# Designing a nanobody against a DUF7768 domain-containing protein

The surface this nanobody covers is made of a helix, a neighboring strand and nearby loops, with nonpolar side chains set among charged ones. It belongs to the target, a DUF7768 domain-containing protein from the Terrabacteria group.

Target sequence: MAMRRVIIESPYGKTVDGRQAGAIEIVRNVTYAQRAMAHSLSLGEAPYLSHLLYTQCLDDSDPVQRKQGIAAGRRWGDAAEVCAVYVDYGVTPGMKEGMKHHEQNRIGVAARSIGKNP

Starting nanobody: EVQLVESGGGLVQPGGSLRLSCAASGRTDSIFMMGWFRQAPGKGRELVASIFVRRGRTYYPDSVEGRFTISRDNAKRMVYLQMNSLRAEDTAVYYCAAILDDDDEYTDLYWGQGTQVTVSS

Backbone model:
Amino acid sequence: MAMRRVIIESPYGKTVDGRQAGAIEIVRNVTYAQRAMAHSLSLGEAPYLSHLLYTQCLDDSDPVQRKQGIAAGRRWGDAAEVCAVYVDYGVTPGMKEGMKHHEQNRIGVAARSIGKNP
Amino acid sequence: EVQLVESGGGLVQPGGSLRLSCAASGRTDSIFMMGWFRQAPGKGRELVASIFVRRGRTYYPDSVEGRFTISRDNAKRMVYLQMNSLRAEDTAVYYCAAILDDDDEYTDLYWGQGTQVTVSS
Repeated sequence: MAMRRVIIESPYGKTVDGRQAGAIEIVRNVTYAQRAMAHSLSLGEAPYLSHLLYTQCLDDSDPVQRKQGIAAGRRWGDAAEVCAVYVDYGVTPGMKEGMKHHEQNRIGVAARSIGKNP
Repeated sequence: EVQLVESGGGLVQPGGSLRLSCAASGRTDSIFMMGWFRQAPGKGRELVASIFVRRGRTYYPDSVEGRFTISRDNAKRMVYLQMNSLRAEDTAVYYCAAILDDDDEYTDLYWGQGTQVTVSS
């Protein structure tokens, strides 16, 4: 059975109105995102989580690099077969935008709960 | 706030059908997406159907595809799950859930109380 391509939506700690999310919140969200990826892998899926990937190798505060990461993420997102939304810490406005985008592209959207971080 | 109340669960033979209902009240105009989850004993909650409120696009996992149908009656603020060709492995507590599209930084899923579905010979 072929591994289904899955784009994952989960909270990240993003700057809002010029403020950074707190360090504890960022660590929480990164840990949760990693758990979501592992959960998707345990289901035999091929998960993709662009904001975890490209923020590790690009400077998201540089507009050129940010655009590059977004464009690359969208390219892979266009190939996704399912959008999996991990909802244990709520659904952020950014996650809702992603869900709407994938629904418009005829990608099924599945909500998932794996429990909050230990 | 949104309140969700499920009904329609019960005991059914394998191959039978059941229709679950979910009545929504409160800020129902803000609902962005609704779905049905199920939870068998000792397991986590598993999505079995979802529907986008605006465009009506639905999603089903492979385990129920072709057997379960989610539908919505906007006027009555009702969501339904038609379950056909039921199997023993469909036995679970079924929960209605909603995601609201509001302006708050976090939106929890709203859950109903659950309704038991038992499929046994």

All structures and binding effects here are computed, and only experiments could confirm them. Numbering runs sequentially along each chain and follows no antibody scheme. Each trial makes one replacement in the running best, initially the starting nanobody, which has no reliably modelled position on the target.

1. What happens with L100F, which puts an aromatic ring in place of a binder CDR3 leucine whose contacts are unknown? Result: The replacement is computed to be neutral, and the running best stands. The binder's placement remains uncertain, so there are no contacts to explain the outcome.

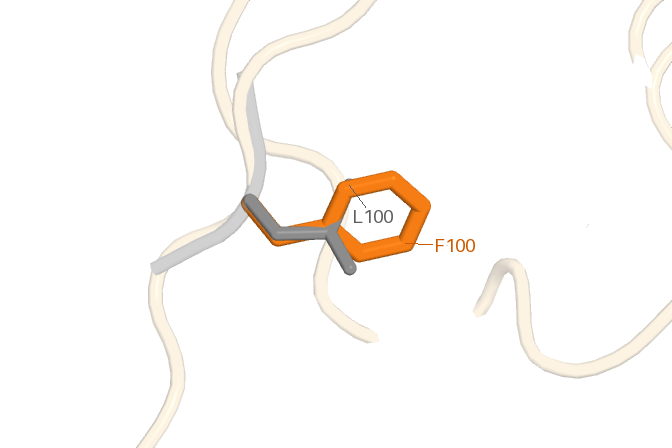
Binder replacement L100F, with the old side chain gray and the new one orange; target residues, blue in other close-ups, are too distant to be drawn. Only one of the repeated predictions is pictured each time, with dashes for its possible hydrogen bonds; the discussion ignores those that don't recur across predictions.

2. Does the positive charge of binder R55 in CDR2 matter? R55M exchanges this arginine, which has no established partner, for a flexible nonpolar side chain. Result: The computed effect is negligible, so R55 stays. The methionine rests against target E103, but that contact brings no evident advantage.

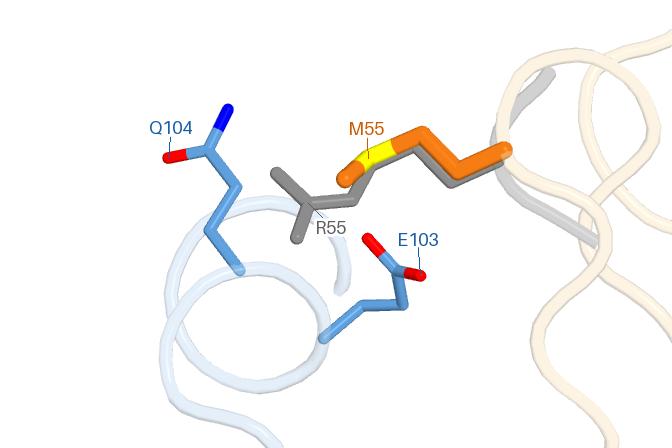
Binder replacement R55M, with target E103 and Q104.

3. What does F52I do, trading a ring in the binder's CDR2, its contacts undefined, for a branched hydrocarbon? Result: This is computed to make little difference and is not kept. No dependable arrangement emerges, though the tie suggests that an aromatic ring is dispensable here.

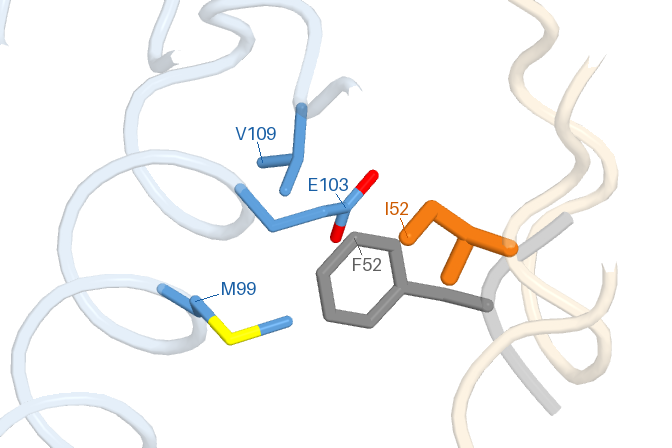
Binder replacement F52I, with target M99, E103 and V109.

4. How does the binder's CDR3 respond to Y106D, in which a large tyrosine with no assigned contacts becomes a short, negatively charged aspartate? Result: The replacement is computed to be unfavorable and is dropped. With the complex still unresolved, a poor tolerance for negative charge here is only a guess.

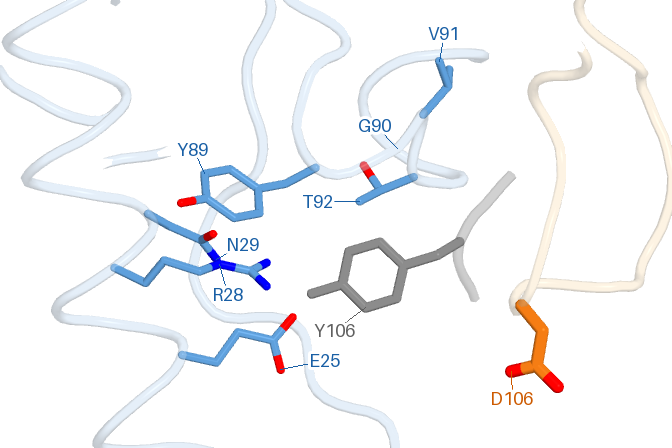
Binder replacement Y106D, with target residues including Y89, G90, V91 and T92.

5. What if a phenylalanine in the binder's CDR1 becomes polar? F32Q puts a flexible amide in place of a ring whose partners are unknown. Result: Glutamine is computed to be unfavorable, and F32 remains. Losing nonpolar surface may be the cost, but there are no trustworthy contacts to confirm it.

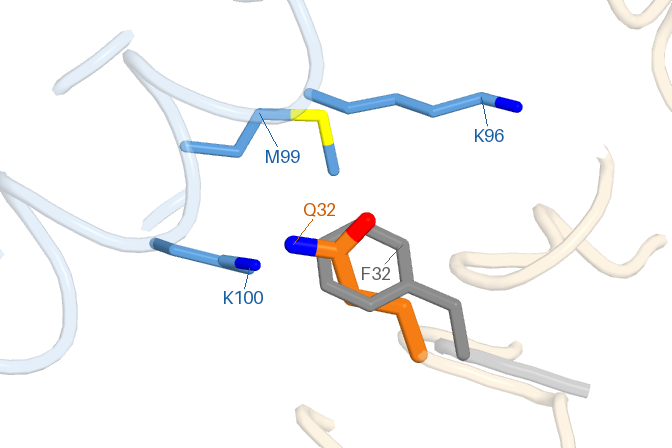
Binder replacement F32Q, with target K96, M99 and K100.

6. What comes of F52Y, which adds a hydroxyl to the binder's still unplaced CDR2 ring? Result: The addition is computed to be neutral and is not carried forward. Its contacts are unclear, but phenylalanine, isoleucine and tyrosine all fare alike, perhaps because each offers a sizeable nonpolar surface.

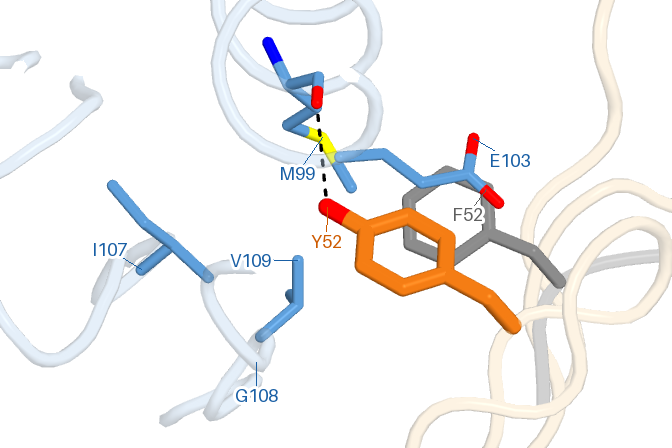
Binder replacement F52Y, with target residues including M99, E103 and V109.

7. How does the same addition fare in CDR1, where F32Y alters a binder ring with no known contacts? Result: Here the hydroxyl is computed to be unfavorable, leaving the running best unchanged. The binder again has no settled position. Together with glutamine, this hints that polar groups suit position 32 poorly.

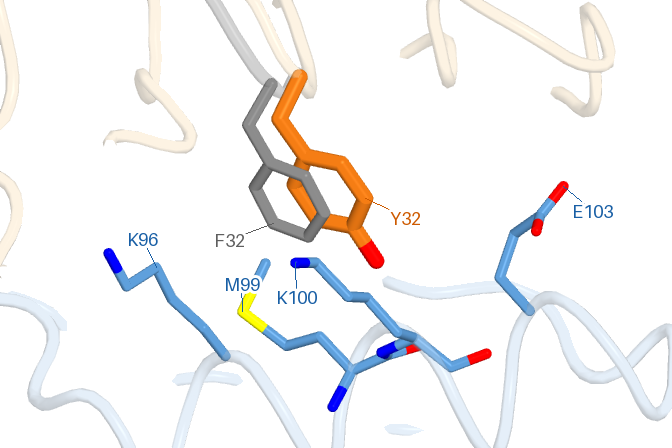
Binder replacement F32Y, with target K96, M99, K100 and E103.

8. What happens when a side chain disappears altogether? T107G removes one from the binder's CDR3, where the threonine's partners are undetermined. Result: The removal is computed to be unfavorable, so T107 stays. No reliable contacts explain this, although glycine both lacks the hydroxyl and tends to loosen a loop, and either could matter.

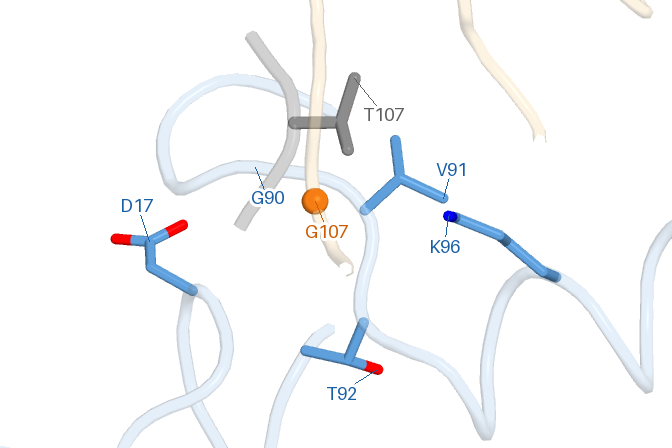
Binder replacement T107G, with target residues including D17, V91 and K96.

9. What does a charge do at binder position 52? F52D replaces the CDR2 ring, still without defined neighbors, with a small carboxylate. Result: Aspartate is computed to be unfavorable and is discarded. The geometry remains doubtful, but the variants together suggest a preference for a larger, uncharged side chain.

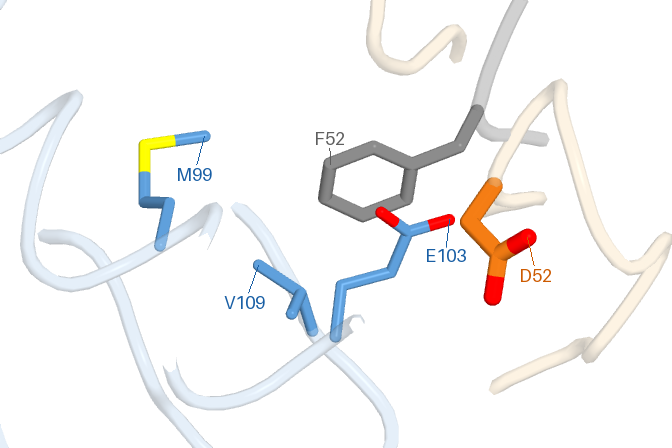
Binder replacement F52D, with target M99, E103 and V109.

10. Does ring size matter in the binder's CDR1? F32W exchanges the phenylalanine, whose contacts remain unknown, for a broader indole. Result: The larger ring is computed to be unfavorable, and F32 is retained. Its bulk or its polar NH could be responsible; the uncertain placement cannot tell us which.

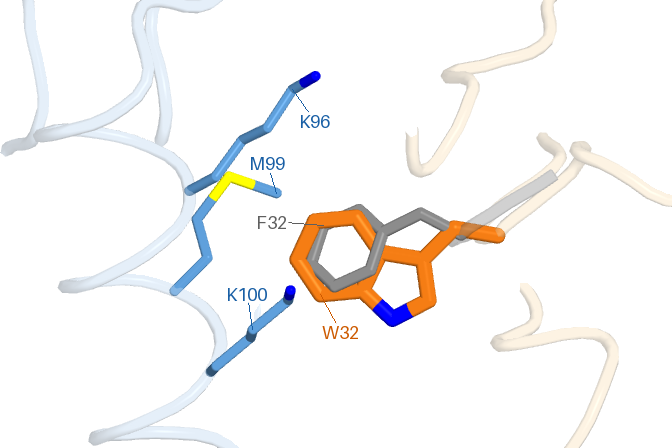
Binder replacement F32W, with target K96, M99 and K100.

11. And what of F32I, which turns that same unplaced binder ring into a smaller, branched side chain? Result: Isoleucine is computed to be about equivalent, so the running best stands. There is still no firm arrangement, but we can infer that position 32 prefers a pure hydrocarbon of moderate size.

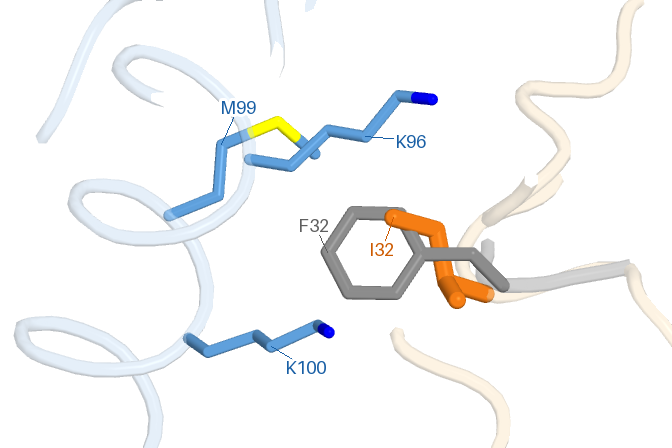
Binder replacement F32I, with target K96, M99 and K100.

12. What follows from Y106T, which swaps the binder's CDR3 tyrosine, with no established contacts, for a short side chain that also carries a hydroxyl? Result: The replacement is computed to be strongly favorable, and this design becomes the running best. The binder now has a defined position. Its T106 nestles against target G90, V91 and T92, and hydrogen bonds to target D17 through both backbone and side chain. A compact, uncharged residue plausibly fits this target loop better than bulky tyrosine or charged aspartate.

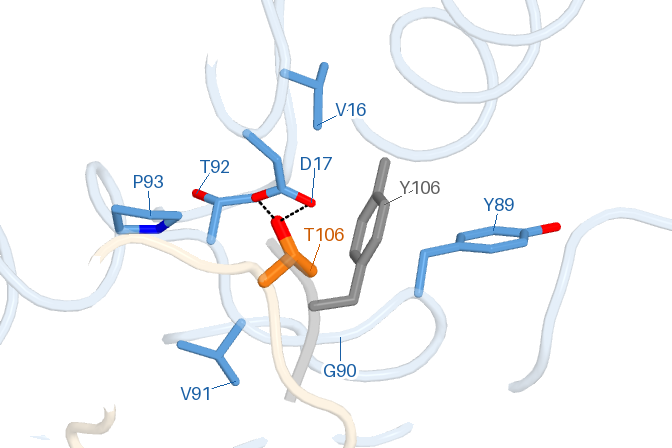
Binder replacement Y106T, with target residues including D17, G90, V91 and T92.

13. With T106 in place, what does D108H do? The binder's CDR3 aspartate only grazes target Y89 and G90, and histidine exchanges its negative charge for a ring. Result: The change is computed to be neutral, and D108 stays. Histidine sits more fully against both target residues, and binder T107 gains packing against target K96. More contact evidently need not mean stronger predicted binding.

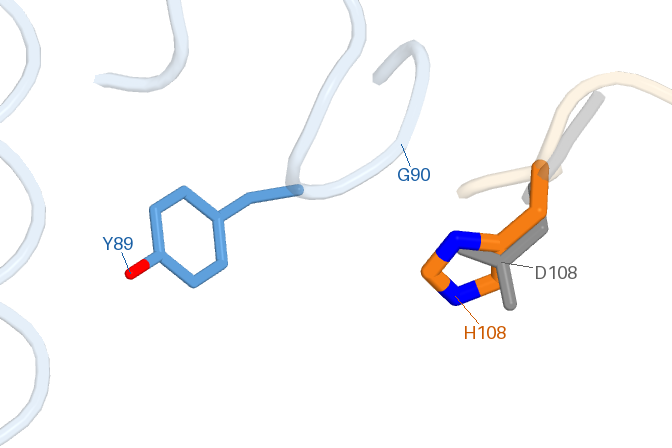
Binder replacement D108H, with target Y89 and G90.

14. How does F32Y fare now that the binder's CDR1 ring lies against target M99 and K100? Result: Tyrosine is again computed to be unfavorable and is set aside. It keeps both contacts, but binder F52 loses its packing against target M99. Accommodating a polar group may disturb the shared fit around that methionine.

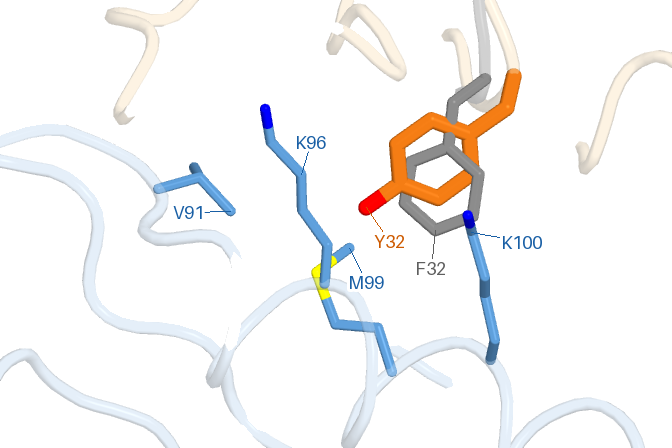
Binder replacement F32Y, with target V91, K96, M99 and K100.

15. Does the methyl group of binder T107 count? T107S removes it from a CDR3 residue that hydrogen bonds to target K96 and pairs backbone to backbone with target V91. Result: Serine is computed to be about as good, and T107 is kept. Both hydrogen bonds survive. Since glycine was unfavorable in the starting design, the hydroxyl or some backbone restraint probably matters more than the methyl.

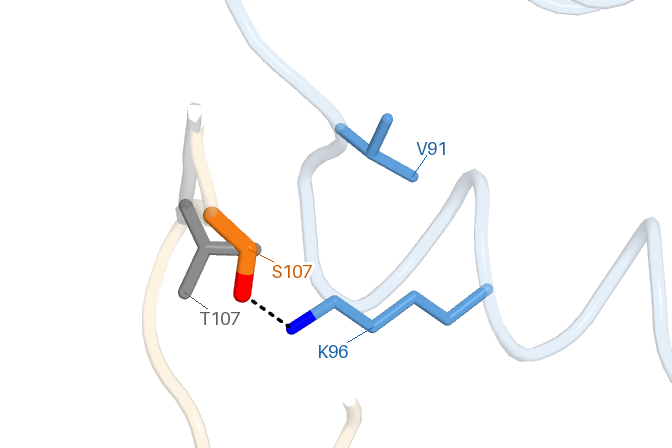
Binder replacement T107S, with target V91 and K96.

16. How much does the hydroxyl of binder T106 contribute? T106I puts a hydrocarbon where this CDR3 threonine hydrogen bonds to target D17 and touches target G90, V91 and T92. Result: The exchange is computed to be neutral, so T106 remains. Isoleucine lies against target V16, G90 and T92, with no bonds to D17. The two residues both branch close to the backbone, and that shape may be what counts, though new packing could also offset the lost bonds.

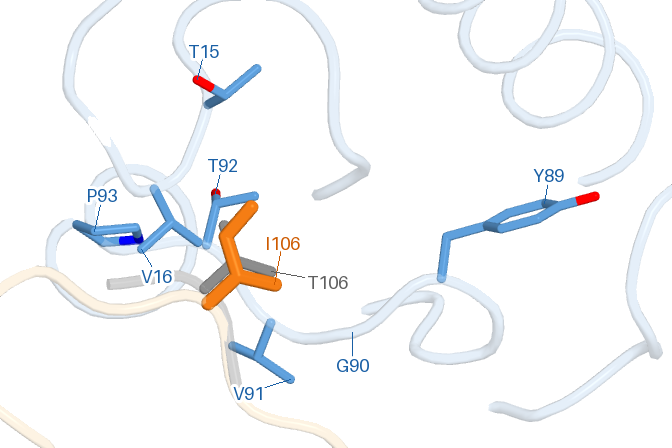
Binder replacement T106I, with target residues including V16, G90 and T92.

17. What if charge changes while shape is preserved? D108N makes an amide of the binder's CDR3 aspartate, which lightly brushes target Y89 and G90. Result: The computed outcome is essentially unchanged, and the replacement is not adopted. Asparagine makes the same faint contacts. Taken with histidine, this suggests that the interface depends little on this charge.

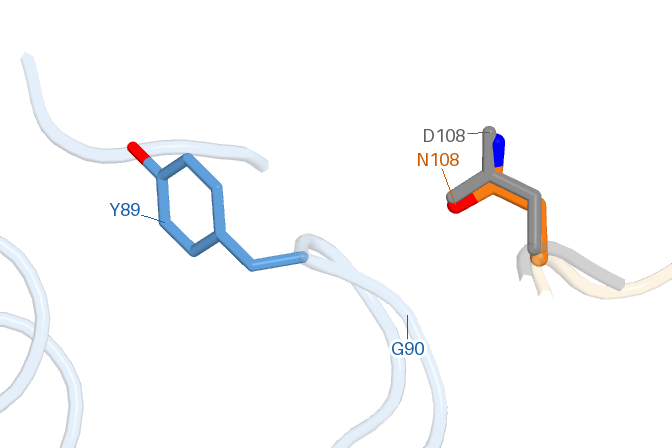
Binder replacement D108N, with target Y89 and G90.

18. What does M33Y do, placing a rigid ring and a hydroxyl where the binder's flexible CDR1 methionine touches target V109? Result: Tyrosine is computed to be strongly favorable and joins T106 in the running best. It contacts target M99, V109 and A111, and hydrogen bonds to the backbone of the latter two. Elsewhere, binder I99 gains contact with target M99, while binder R55 loses its packing against target E103. The ring probably fills nonpolar space between helix and strand as the hydroxyl satisfies the strand's backbone, but this trial does not separate those contributions.

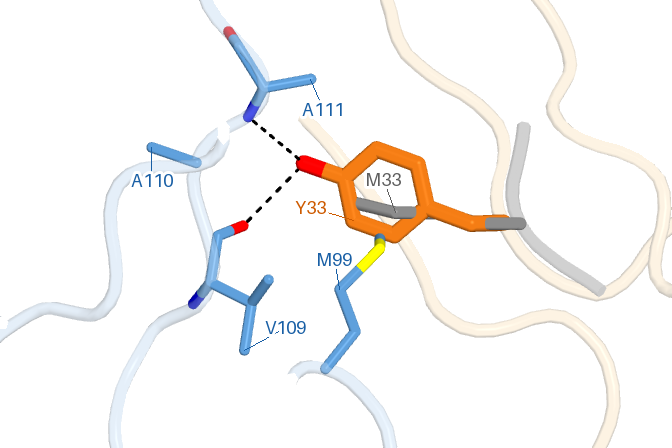
Binder replacement M33Y, with target M99, V109, A110 and A111.

The best design overall carries Y106T and M33Y. It is computed to be far more favorable than the start, and its interface is predicted with confidence.

Final nanobody: EVQLVESGGGLVQPGGSLRLSCAASGRTDSIFYMGWFRQAPGKGRELVASIFVRRGRTYYPDSVEGRFTISRDNAKRMVYLQMNSLRAEDTAVYYCAAILDDDDETTDLYWGQGTQVTVSS

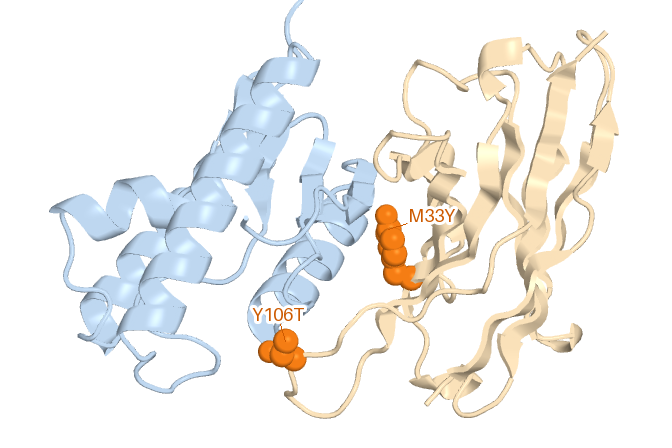
The whole final complex, with the target pale blue, the binder pale orange and the side chains introduced by M33Y and Y106T as orange spheres.

What, then, does this target want from a binder? The predictions chiefly favor two features. One is a compact, branched, uncharged residue at binder position 106, threonine or isoleucine, against the target loop from G90 to T92. The other is tyrosine at binder position 33, reaching target M99 and the backbone of target V109 and A111.

Around these, the predictions favor phenylalanine at binder positions 32 and 52, both against target M99. In the starting design, isoleucine serves about equally at either position, as does tyrosine at 52. Binder position 107 suits threonine or serine, which hydrogen bond to target V91 and K96, while positions 55 and 108 appear indifferent to the replacements tried. The modelled interface also includes binder Y59 against the target strand, and salt bridges from binder D62 to target R4 and from binder D101 to target K100, though no trial tests their importance.

The predictions argue against glutamine, tyrosine or tryptophan at binder position 32, aspartate at 52 or 106, the original bulky tyrosine at 106, and glycine at 107.